# Substitutions in a minibinder against a Streptomyces GIY-YIG protein

The target was a GIY-YIG domain-containing protein from Streptomyces, possibly just one domain of it. Its site combined exposed strands with a neighboring helix rich in alanine and other nonpolar residues, with arginines around the edge. The binder was 65 residues long and met this surface with two helices.

Target sequence: MVQNPAQFDTKLDQPEPQTDEPFPMVRVYALLDAHRRSVYIGVTAGDEEVRAYRHWVRRYDLDVQRWNPRLAEWLRSLDGPPLVSRICEAPYAQRHLVEGAAIVAYRQAGYLLPLNVRVGQRWTDEGRARIGAGMRRYRAKQRAAALAV

Starting binder: QSEDEEMLQYAKQALKFLENFLESKQKEDPKDEKDRERKEEDIELLKLVIKIFKEMIKELEKELQ

Predicted structure:
């Protein structure tokens, strides 16, 4: 009955964003420590509660952690599972814009964001370049989807 | 046009999704008192996200003019 743990979790451990449907929506979400003092802002194409649970239970799994070792380290420092809050949904192409706005908003609300450093610096030239790259990938996938029929 | 003008158009699309999401979230009935309190906090934070996003869009519009 019990399967190999790696086999059990393969569907739930997929990295973002690997599912690319035409006009995909993503969830922008917050993981908060139990005392609501610090937060991590994340983006997922799947369910954010499932994503957060997977991050939490796998926080010591070295194969999973290579995706985001700083997140794993932060999760290991928590007293228990993080609180999960869906901030909003957004189209995949604009995920970095919405994520950036969420980071700024949570900082203005007084939260510490130890992991969301670069995006929280507002609209830098680097941030704009990252957003532009995301938009180019989105348009390329739209063109590829149109041709695949 | 330029990539910046396309980015602005996509950002305005994203703002519309955020505003529709806020409206939908405000219409949801809470399950209990704890859910109501969490929902109110989430709504206030989402309003701030939308405010920040509008400010970012205004910045982009200014740069393109």
């Amino acid at each position: 009955m019990v399967q190999n743990p790696a086999q059990f979790d393969t569907k739930l451990d997929q990295p973002e964003p690997q599912t690319d449907e035409p006009f995909p929506m993503v969830r922008v979400y917050a993981l908060l420590d139990a005392h609501r003092r610090s937060v991590y802002i994340g983006v997922t194409a799947g369910d954010e509660e499932v994503r957060a649970y997977r991050h939490w239970v796998r926080r010591y799994d070295l194969d999973v952690q290579r995706w985001n070792p700083r997140l794993a380290e932060w999760l290991r420092s928590l007293d228990g599972p993080p609180l999960v809050s869906r901030i909003c949904e957004a189209p995949y192409a604009q995920r970095h814009l919405v994520e950036g706005a969420a980071i700024v908003a949570y900082r203005q609300a007084g939260y510490l964001l130890p992991l969301n450093v670069r995006v929280g610096q507002r609209w830098t030239d680097e941030g704009r370049a990252r957003i532009g790259a995301g938009m180019r990938r989105y348009r390329a996938k739209q063109r590829a989807a149109a041709l695949a029929v | 046009q330029s990539e910046d003008e396309e980015m602005l158009q996509y950002a305005k699309q994203a703002l519309k999704f955020l505003e529709n999401f806020l409206e939908s979230k405000q219409k949801e009935d809470p399950k209990d008192e704890k859910d109501r309190e969490r929902k109110e906090e989430d709504i206030e934070l989402l309003k701030l996200v939308i405010k920040i996003f509008k400010e970012m869009i205004k910045e982009l519009e200014k740069e393109l003019q």

All structures and binding effects here came from computation rather than measurement. Each mutant was made from the best design so far and compared with it.

## L18Y

L18Y was predicted to be an affinity-reducing change. In the binder's first helix, L18 had nestled against target C88 and V98. The mutant gave no reliable pose, but a larger ring with a polar tip may have been too much for that nonpolar spot.

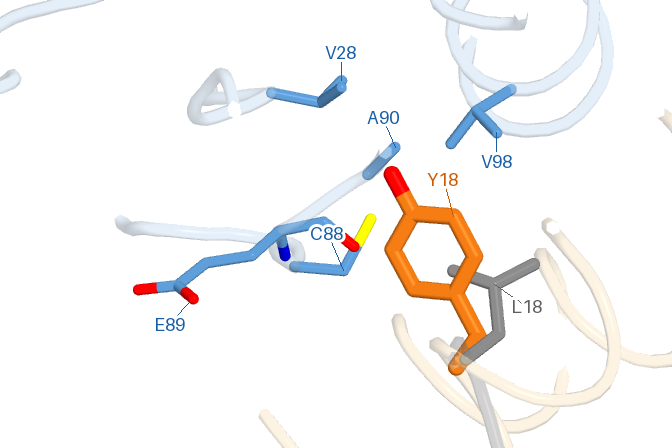
L18Y overlaid on the earlier pose, with the old side chain gray, the new one orange and target V28, C88, E89, A90 and V98 blue. The close-ups each come from a single predicted structure, whose polar contacts are dashed; the text goes by what most predictions agree on, which may be fewer bonds.

## E6R

E6R destabilized the modelled complex. Near the start of the first helix, E6 had formed a salt bridge with target R139. The mutant could not be placed confidently, though setting one positive charge beside another plausibly caused repulsion.

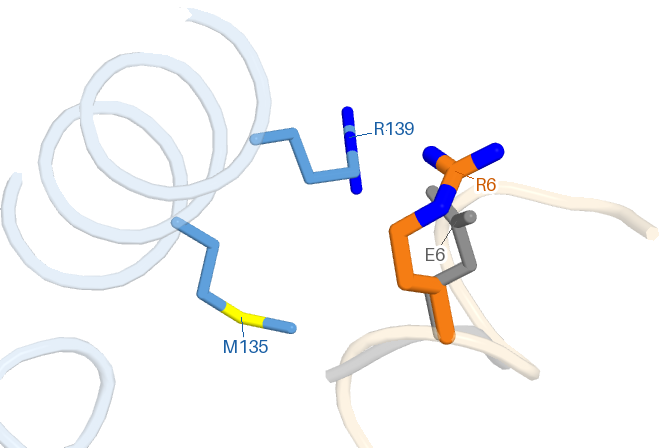
E6R overlaid on the earlier pose, near target M135 and R139.

## F21L+E63L

F21L+E63L was predicted to be a poorer binder. F21 in the first helix had rested on target C88 and E89, while E63 at the end of the second had paired with target R128. An aromatic ring and a charge disappeared together and no trustworthy pose emerged, so neither substitution could be blamed alone.

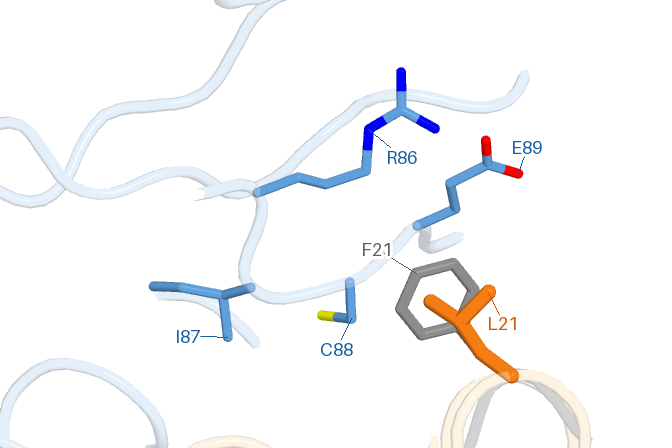
F21L overlaid on the earlier pose, beside target R86, I87, C88 and E89.

## L45A

As a result of L45A, predicted affinity was lost. In the second helix, L45 had leaned on target Y106. The mutant's pose was uncertain, but alanine's lone methyl group was probably too short to reach the ring. The starting binder remained the best design so far.

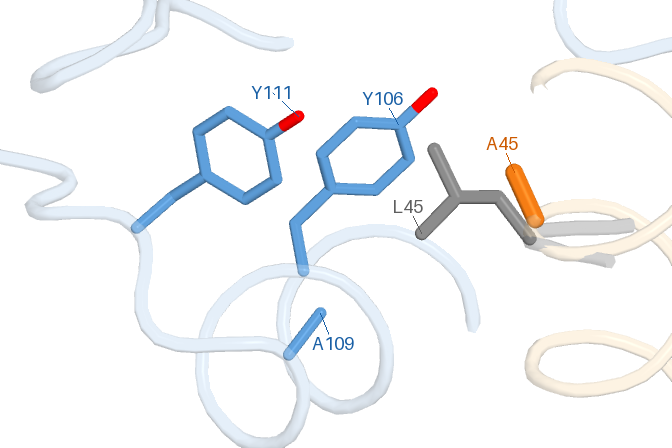
L45A overlaid on the earlier pose, near target Y106, A109 and Y111.

## F17Y+L45I

F17Y+L45I was a strongly affinity-enhancing change in the model and became the best design so far. In the first helix, F17 had touched target M25 and P91, and Y17 kept M25. I45 met target Y106, as leucine had.

The binder also shifted: its F21 reached target I87, while its M7 and L60 left target W123 and its M56 left target A101. A better overall seating may explain the gain, but the two substitutions' shares could not be separated.

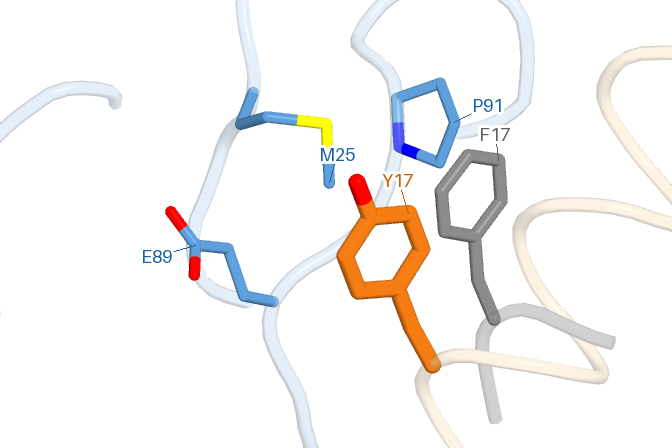
F17Y beside target M25, E89 and P91.

## V49M

V49M stabilized the predicted complex and was carried forward. Midway along the second helix, V49 had touched target A101 and A102. Methionine kept both and added target I87 and V98, suggesting that its long, flexible chain filled space between strand and helix. As the pose adjusted, binder L46 also reached I87, while binder I52 and M56 lost target A101 and L97, respectively.

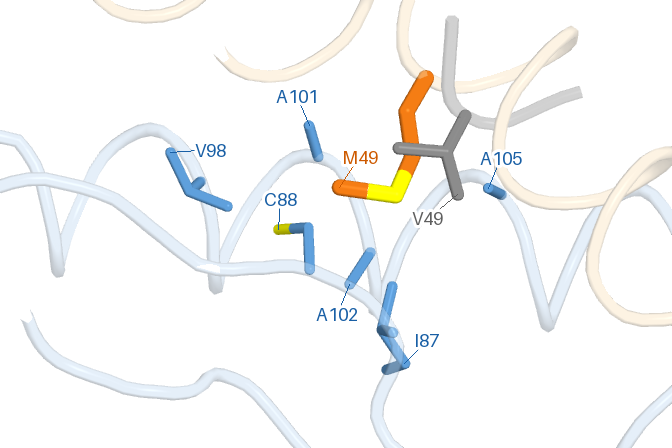
V49M among target I87, C88, V98, A101, A102 and A105.

## F53K

F53K was expected to bind more poorly than the best design so far. One helical turn beyond M49, F53 had covered target L97, V98 and A101. Lysine instead hydrogen-bonded to the L97 backbone and touched target W123, and binder M7 and Y10 lost target L97 and A93, respectively. A slender, charged chain was probably a poor cover for this hydrophobic patch.

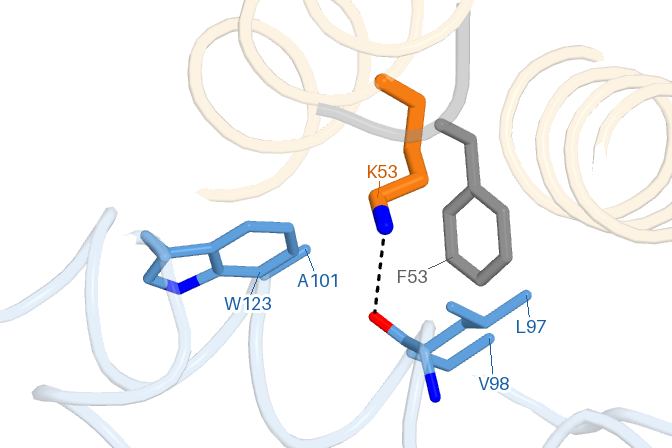
F53K beside target L97, V98, A101 and W123.

## R38F+E63L

With R38F+E63L, computed affinity fell. At opposite ends of the second helix, R38 had only grazed target S85, and E63 target G132 and R136. F38 settled against target R36, which also gained a salt bridge with binder E41. L63 found no lasting partner, and binder I52 lost target W123. These contacts did not clearly explain the decline or single out either substitution.

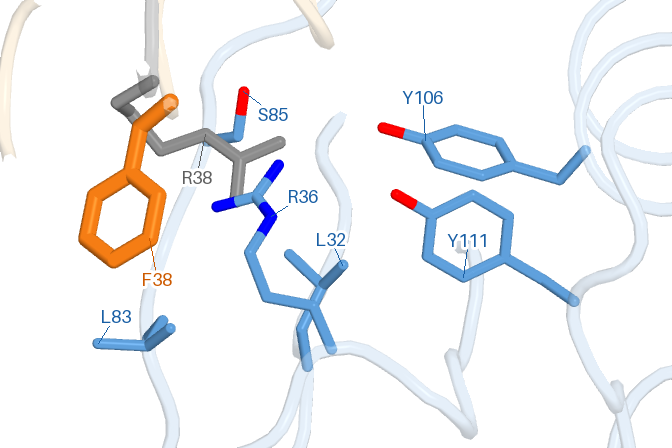
R38F near target L32, R36, L83, S85, Y106 and Y111.

## L46R

L46R was modelled as an affinity-reducing change. In the second helix, L46 had lain against target I87. Arginine kept that contact and hydrogen-bonded to the backbone of target R86 and I87. The pose shifted, bringing binder Y10 into a backbone hydrogen bond with target Q94 and binder M56 back to target L97. The added contacts left the loss unexplained, though partly burying a charge may have cost more than they repaid.

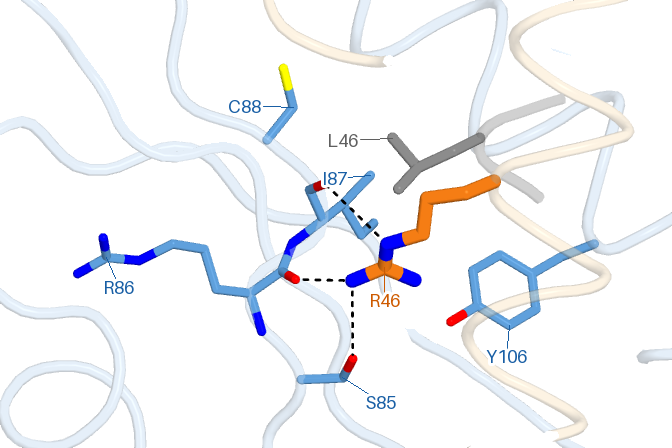
L46R beside target S85, R86, I87, C88 and Y106.

## F21L

F21L on its own destabilized the computed complex. F21 had by now spread across target R86, I87 and C88, whereas leucine merely brushed I87. The binder moved, and its Y10, Y17 and D42 lost their contacts with target A93, P91 and S85, respectively. The broad ring seemed to help seat the whole binder, consistent with the earlier double mutant containing F21L.

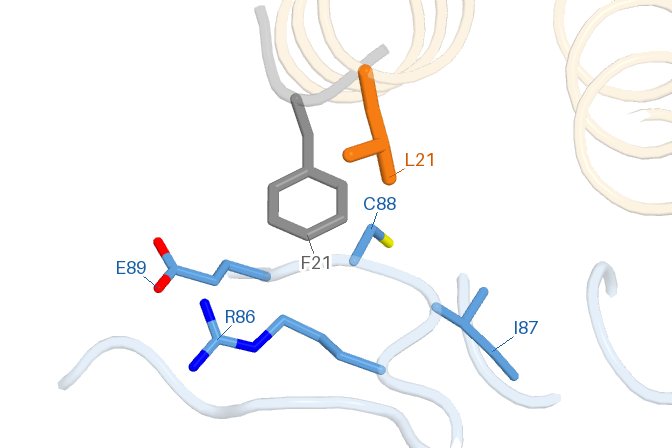
F21L against target R86, I87, C88 and E89.

## Q13N

Q13N was predicted to bind on a par with the best design so far and was not kept. In the first helix, Q13 had hydrogen-bonded to target Q94. The shorter asparagine simply rested against it, and binder Y10 lost target A93. The hydrogen bond apparently added little, perhaps because water could satisfy both amides just as well.

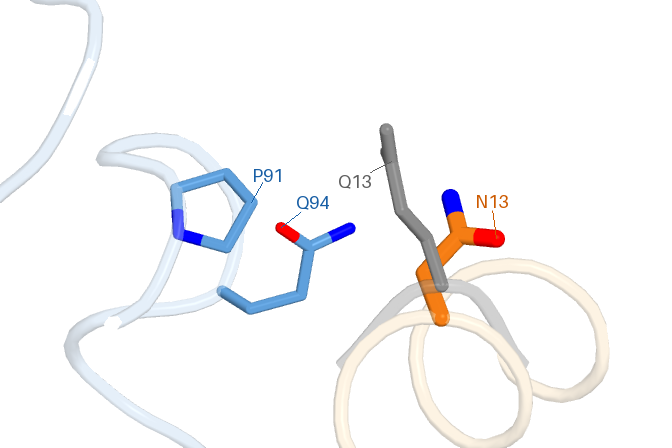
Q13N near target P91 and Q94.

## E6M

With E6M, predicted affinity was neither gained nor lost, and E6 stayed. Methionine gave up the salt bridge to target R139 without finding a stable partner, while binder M56 regained target L97. The bridge therefore looked dispensable here. The earlier E6R result may have reflected the added positive charge, although it came from a different background.

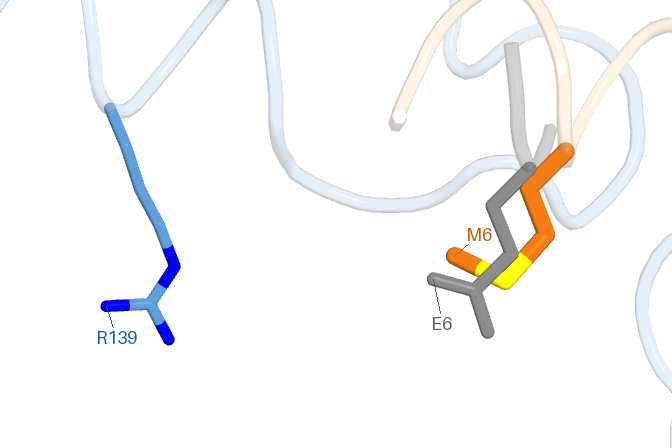
E6M near target R139.

## Q13I

Q13I was computed to be affinity-enhancing and became the best design so far. Isoleucine replaced the hydrogen bond to target Q94 with packing against the same residue. Asparagine had also touched Q94 without benefit, so the advantage plausibly came from laying a nonpolar side chain along glutamine's carbon stem.

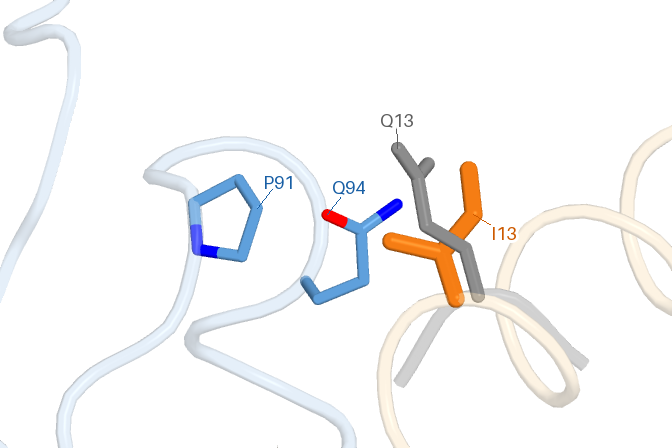
Q13I beside target P91 and Q94.

## K51E

K51E left the predicted stability of the complex about the same and was set aside. In the second helix, K51 had lacked a consistent partner, whereas glutamate touched target Y138. In a shifted pose, binder Y10 gained target W123, and binder L48 gained target Q108 and M135. Binder I52 and F53 lost target A105 and V98, respectively, so the gains and losses may have cancelled.

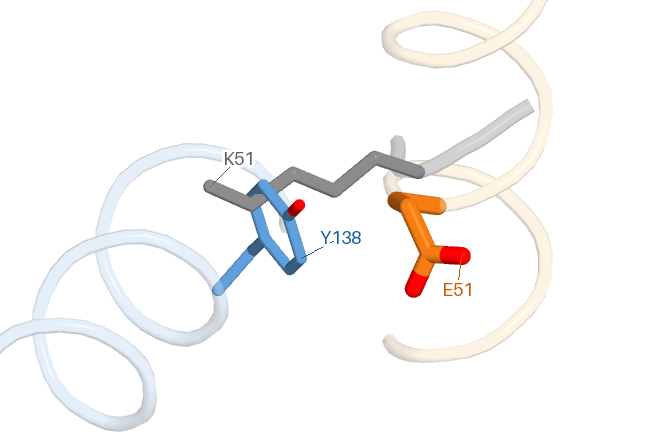
K51E near target Y138.

## I13V

I13V was expected to bind about as well as the best design so far, and I13 was retained. Valine sat against target Q94 just as isoleucine had. Both are branched and nonpolar, suggesting that this character mattered more than isoleucine's extra carbon.

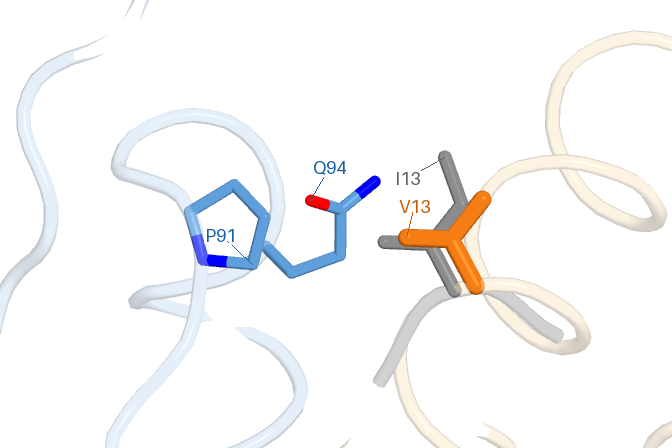
I13V beside target P91 and Q94.

## E3D

E3D brought no clear gain or loss in predicted affinity and was not adopted. At the tip of the first helix, E3 no longer had a persistent target contact. Aspartate formed a salt bridge with target R136, and binder E63 regained one with target R128. Such peripheral pairs were probably too exposed to water to contribute much.

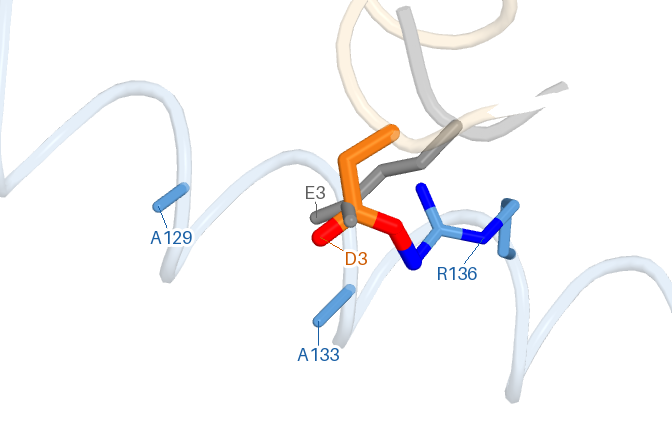
E3D near target A129, A133 and R136, with the old binder overlaid on the new pose.

## What this target wants from a binder

The best design overall carried Q13I+F17Y+L45I+V49M. It was predicted to bind far better than the starting binder, with a confidently modelled interface.

Final binder: QSEDEEMLQYAKIALKYLENFLESKQKEDPKDEKDRERKEEDIEILKLMIKIFKEMIKELEKELQ

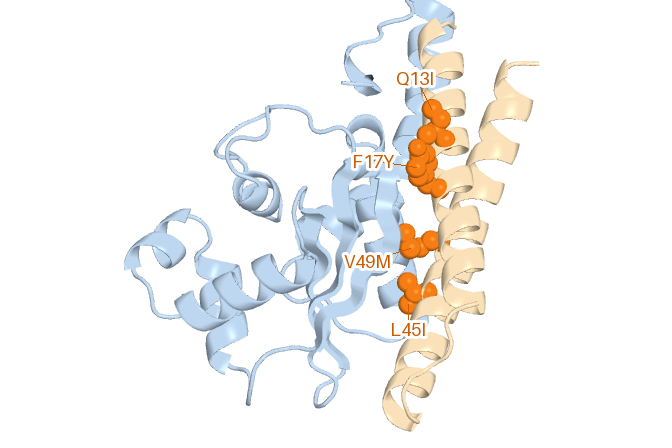
The final complex, with the target pale blue, the binder pale orange and the side chains that differ from the start as orange spheres.

The predictions favored a largely hydrophobic face across both binder helices. On the first, they favored a branched nonpolar residue at 13 against target Q94, leucine over tyrosine at 18 against target C88, and an aromatic ring at 21 over target R86, I87 and C88. Binder Y17 lay against target M25, A90 and P91, though its benefit was seen only together with I45.

On the second helix, they favored more bulk than alanine at 45 against target Y106, a long nonpolar chain at 49 spanning target I87, V98, A101 and A102, and phenylalanine at 53 over target L97, V98 and A101. Binder Y10, A14, L48 and I52 added packing, and binder E41 and D42 hydrogen-bonded to target Y111 and S85, respectively, but none of these positions was varied.

The predictions disfavored shrinking binder residues 21 or 45, enlarging 18 to tyrosine, and placing positive charge at 6, 46 or 53. Salt bridges at the rim made little difference, and the modelled improvements came with aromatic and nonpolar side chains in the main contact patch.